Student: The target is a DUF2218 domain-containing protein, with this sequence: MMTVTHIATGTGDIYLKKLCHYFARQVPATYSGTKARIEFPFAPCYIDIDQRQMKISIETDNQDALTEAENRLTEQLARLTQQDASTIRWVRSEPL

The starting minibinder is: NMLEELYASLKSAANFIDSQIIIVDKLIKESGGKKKFKEIQQGLFDIEQTLLDLMLIVKEEIAQ

Every structure and binding outcome here comes from computational prediction rather than measurement.

The binder's Asp53, on helix 2, forms a salt bridge with the target's Arg79. What does D53Y do?

Tutor: Predicted binding is far weaker, with no reliable placement of the binder. Tyrosine adds bulk and removes the charge, probably leaving that arginine without an acidic partner.

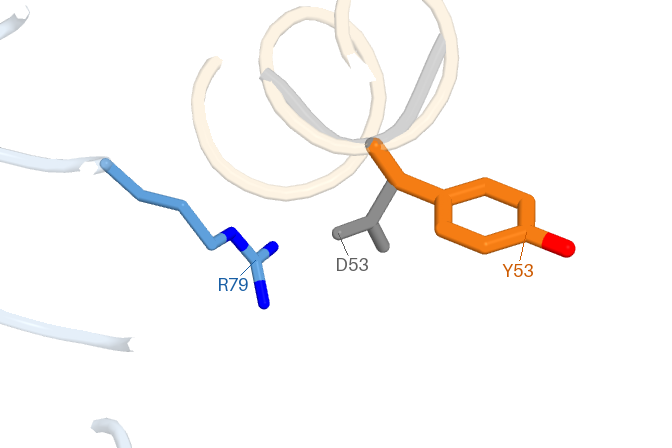
D53Y overlaid on the earlier pose near target Arg79, with the old side chain gray, the new one orange and target residues blue. Dashes in these pictures mark polar contacts in a single prediction; the description keeps to bonds found in a majority of the models.

Student: What about K11S/L52Q? The binder's Lys11 grazes target Gln82, and its Leu52 brushes target Arg79 and Gln82.

Tutor: This mutant ranks worse. Ser11 makes no lasting contact, while Gln52 lies against target Arg79 and hydrogen-bonds to it. Binder Asp53 loses its salt bridge, and binder Gln42 leaves target His21. The new bond may be a poor trade for those losses.

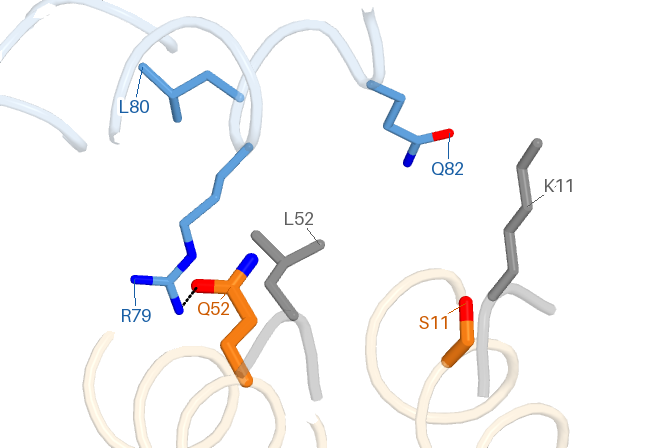
L52Q and K11S, with target Arg79, Leu80 and Gln82.

Student: On helix 1, binder Asp25 pairs with target Lys17, rests on Ile14 and sits near the like-charged Asp13. Binder Lys59 has no consistent partner. How does D25P/K59P fare?

Tutor: The modelled interface deteriorates sharply, and no dependable pose emerges. Proline cannot donate a backbone hydrogen bond, so placing one in each helix probably disturbs the fold.

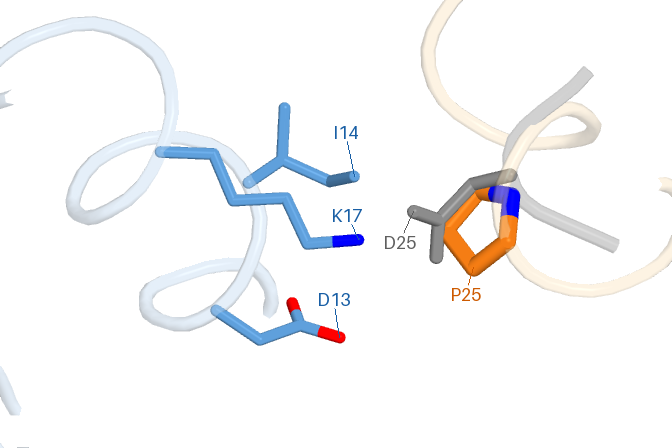
D25P overlaid on the earlier pose, with target Asp13, Ile14 and Lys17.

Student: And D53E, which lengthens the binder acid paired with target Arg79?

Tutor: Predicted binding is weaker. The binder sits differently, with Glu53 bridging to target Lys18 instead. In this sequence, the extra reach seems to favor another arrangement.

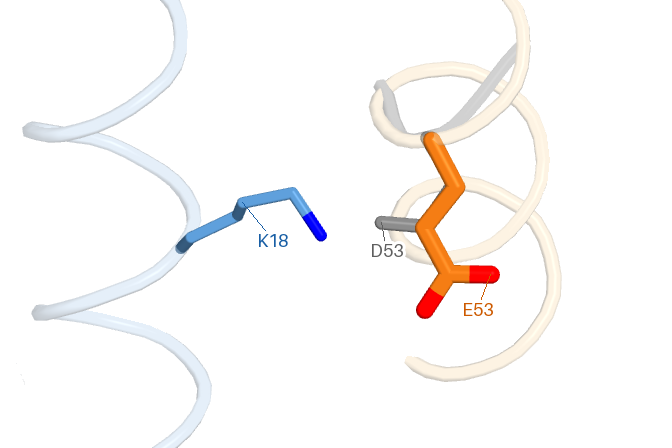
D53E with target Lys18, the old binder superimposed on the new pose.

Student: Binder Gln42 leans on target His21, and binder Phe45 covers target Lys17, Lys18 and His21. What comes of Q42N/F45M?

Tutor: The modelled interface improves, making this the running best. Asn42 keeps the His21 packing and adds a hydrogen bond involving the backbone, while Met45 covers the same residues as phenylalanine. Binder Gln41 also gains a hydrogen bond to target Lys17, and binder Glu48 packs against target Lys18. Helix 2 may sit more snugly, though neither mutation is tested alone here.

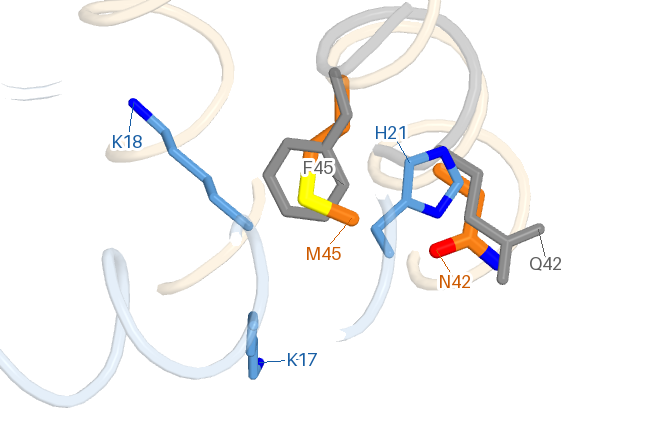
F45M and Q42N, with target Lys17, Lys18 and His21.

Student: What about I21D/D46Q? Binder Ile21 lies against target Lys18, and binder Asp46 hydrogen-bonds to target His21 and pairs with Arg25.

Tutor: It ranks far worse, without a trustworthy pose. Putting a charge into a packing position could be costly, as could losing the salt bridge, and the effects cannot be separated.

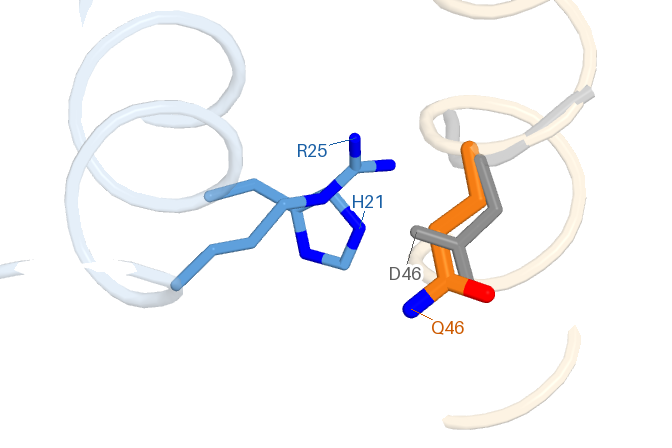
D46Q overlaid on the earlier pose, with target His21 and Arg25.

Student: The binder's Ile21 and Glu48 both press against target Lys18, and Glu48 forms a salt bridge with it. What does I21V/E48L give?

Tutor: Weaker predicted binding, in an altered pose. Leu48 now rests on target His21, which Val21 only skims. The lysine probably benefits from both packing along its carbon chain and an acid at its tip.

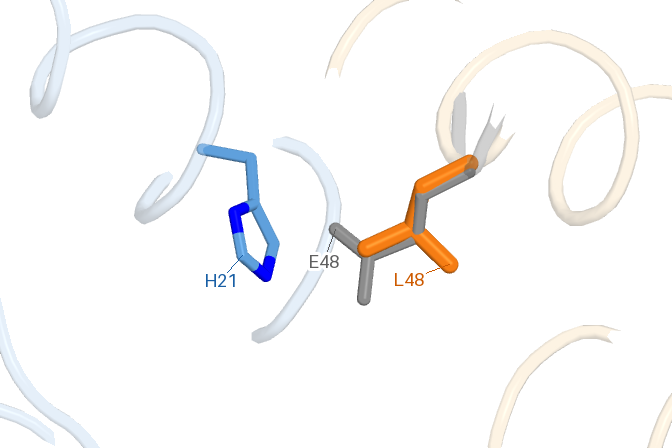
E48L with target His21, the old binder superimposed on the new pose.

Student: Binder Asp18 also pairs with target Lys18, while binder Leu56 makes no regular contact. How does D18N/L56D do?

Tutor: It ranks better, and both mutations join the running best. Asn18 holds target Lys18 through a hydrogen bond, and Asp56 forms a salt bridge with target Arg79, despite lying near the target's acidic Glu75. The added bridge plausibly helps, but either mutation could be responsible.

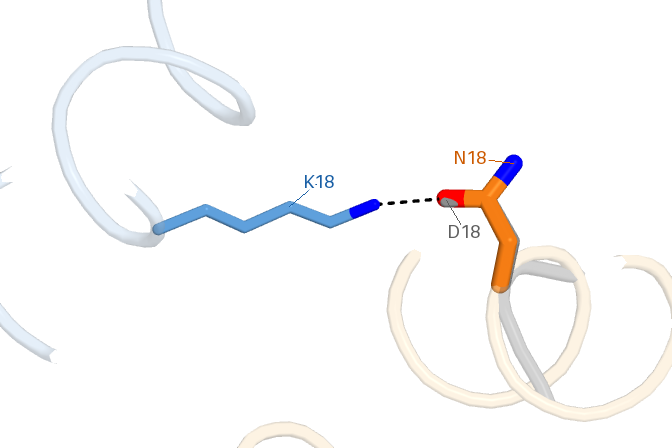
D18N with target Lys18.

Student: In this design, binder Asp46 hydrogen-bonds to target His21, and binder Asp56 has that Arg79 bridge. What happens with D46Y/D56W?

Tutor: The modelled interface deteriorates. Tyr46 lies against target Arg25, Trp56 lies against target Arg79, and binder Leu52 gains packing with target Leu80 and Gln82. The added packing apparently fails to repay the lost polar bonds.

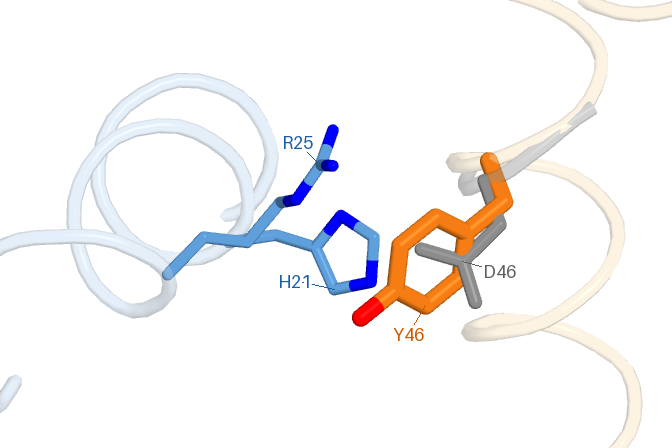
D46Y with target His21 and Arg25.

Student: And A8K/K35E, where neither binder residue consistently reaches the target?

Tutor: The ranking is essentially unchanged, so the running best stays. Neither replacement engages the target either, which probably explains it.

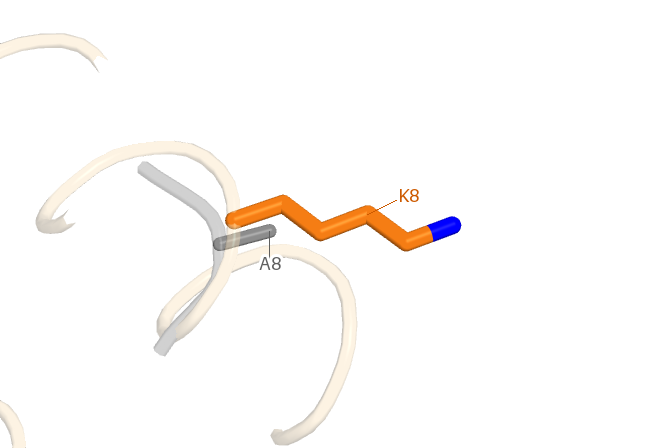
A8K, with no target residue near enough to draw.

Student: Binder Asp53 still bridges to target Arg79. What does D53E do in the present running best?

Tutor: Predicted binding is stronger, and the mutation is kept. Glu53 packs against Arg79 instead of bridging to it, binder Leu52 gains target Leu80 and Gln82, and binder Asp56 is no longer close to target Glu75. With Asp56 supplying the salt bridge, position 53 may be free to take another role. That would explain why the same mutation hurts the starting design.

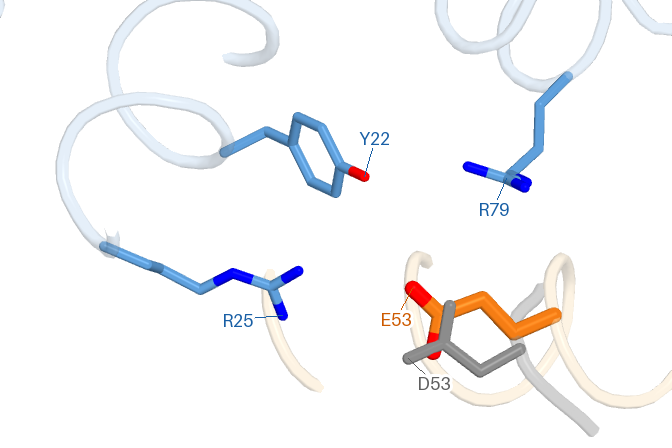
D53E with target Tyr22, Arg25 and Arg79.

Student: Binder Leu52 now nestles against target Arg79, Leu80 and Gln82, while binder Ile28 just reaches target Lys17. What about I28W/L52E?

Tutor: This mutant ranks far worse. Trp28 remains marginal, and Glu52 keeps only Arg79, adding a salt bridge. Binder Gln49 and Glu53 gain polar bonds to target Arg25, but the binder loses its Gln41 hydrogen bond and its packing from Lys11 and Glu48. Extra charge pairs seem a poor substitute for leucine's fit, though tryptophan may contribute.

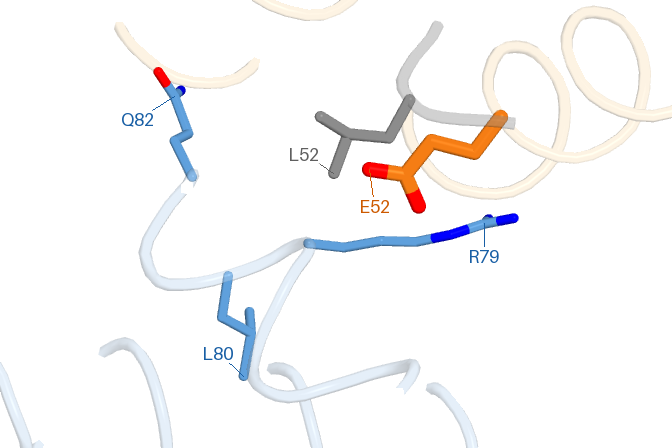
L52E with target Arg79, Leu80 and Gln82.

Student: How does I22V/M45W turn out? Binder Ile22 grazes target Ile14, and binder Met45 spans target Lys17, Lys18 and His21.

Tutor: Predicted binding is much weaker, and the binder's placement is uncertain. Tryptophan may be too large for that site, although valine's part is unknown.

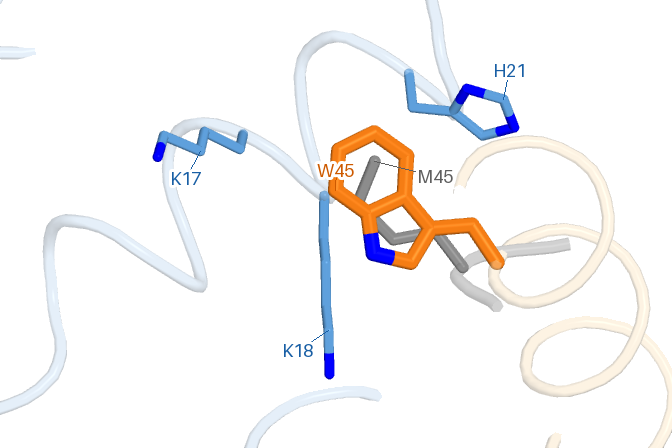
M45W with target Lys17, Lys18 and His21.

Student: What if M45F alone returns phenylalanine to that same patch?

Tutor: It ranks about the same, so methionine stays. Phe45 covers the same target residues, binder Ile21 gains packing with target Ile14, and binder Gln41 loses its bond to target Lys17. Either side chain appears to fit. This hints that Q42N drives the earlier gain, though the surrounding sequence now differs.

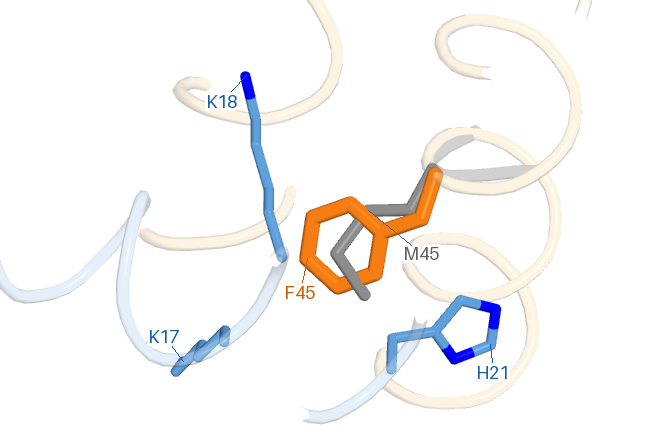
M45F with target Lys17, Lys18 and His21.

Student: And M45Q, replacing the methionine over those target lysines and histidine?

Tutor: The modelled interface deteriorates badly, leaving no convincing pose. Glutamine is close to methionine in size but polar, suggesting that this site needs a hydrophobic surface against the lysines' carbon chains and the histidine ring.

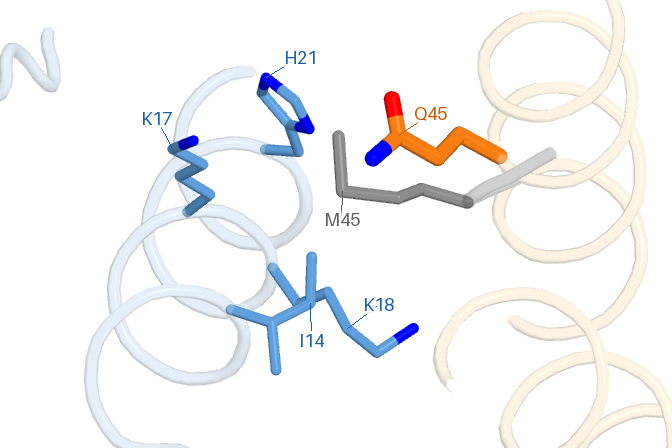
M45Q with target Ile14, Lys17, Lys18 and His21.

Student: The binder's Ser19 and Gly43 have no stable target contacts. What does S19R/G43E change?

Tutor: Predicted binding stays about level, and the mutations are not kept. Neither new side chain finds a lasting target partner, so both positions probably lie outside the interface.

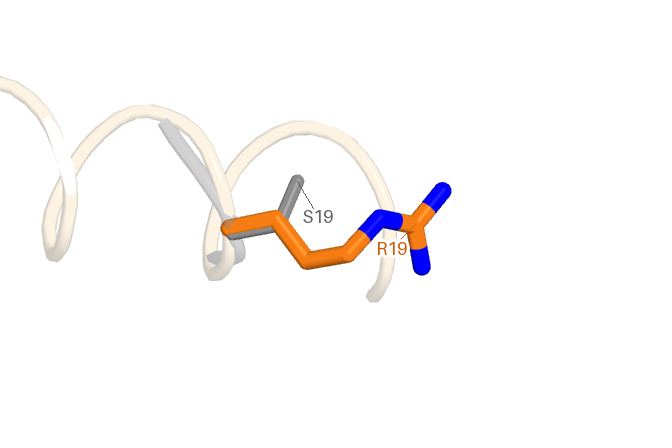
S19R, with no target residue near enough to draw.

Student: Which design is best overall?

Tutor: The one carrying D18N/Q42N/F45M/D53E/L56D, which ranks far better than the start and has a confidently predicted interface: NMLEELYASLKSAANFINSQIIIVDKLIKESGGKKKFKEIQNGLMDIEQTLLELMDIVKEEIAQ

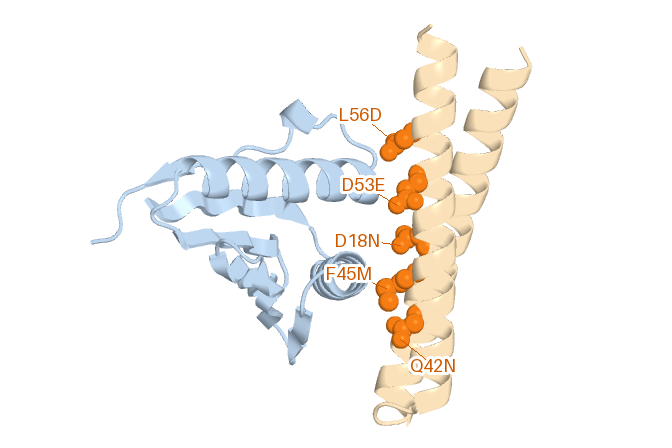
The whole final complex, with the target pale blue, the binder pale orange and side chains that differ from the start as orange spheres.

Student: What does this target want from a binder?

Tutor: The predictions favor hydrophobic packing surrounded by polar partners for a largely basic surface. Binder position 45 suits methionine or phenylalanine against target Lys17, Lys18 and His21. Binder Ile21 against target Lys18, and binder Leu52 against target Arg79, Leu80 and Gln82, also look worth keeping, though that evidence comes from paired mutations.

Around these, the favored design meets target Lys18 with Asn18 and Glu48, target His21 with Asn42 and Asp46, and target Lys17 with Asp25 and Gln41. Target Arg79 appears to want an acidic partner, and with binder Asp56 in that role, glutamate is favored at 53.

The predictions disfavor glutamine at binder position 45 and tyrosine at 53. Less certainly, they argue against prolines in the helices, tryptophan at 45, polar replacements at 21 or 52, and removing the acids at 46, 48 or 56. Charge changes away from the interface make little predicted difference.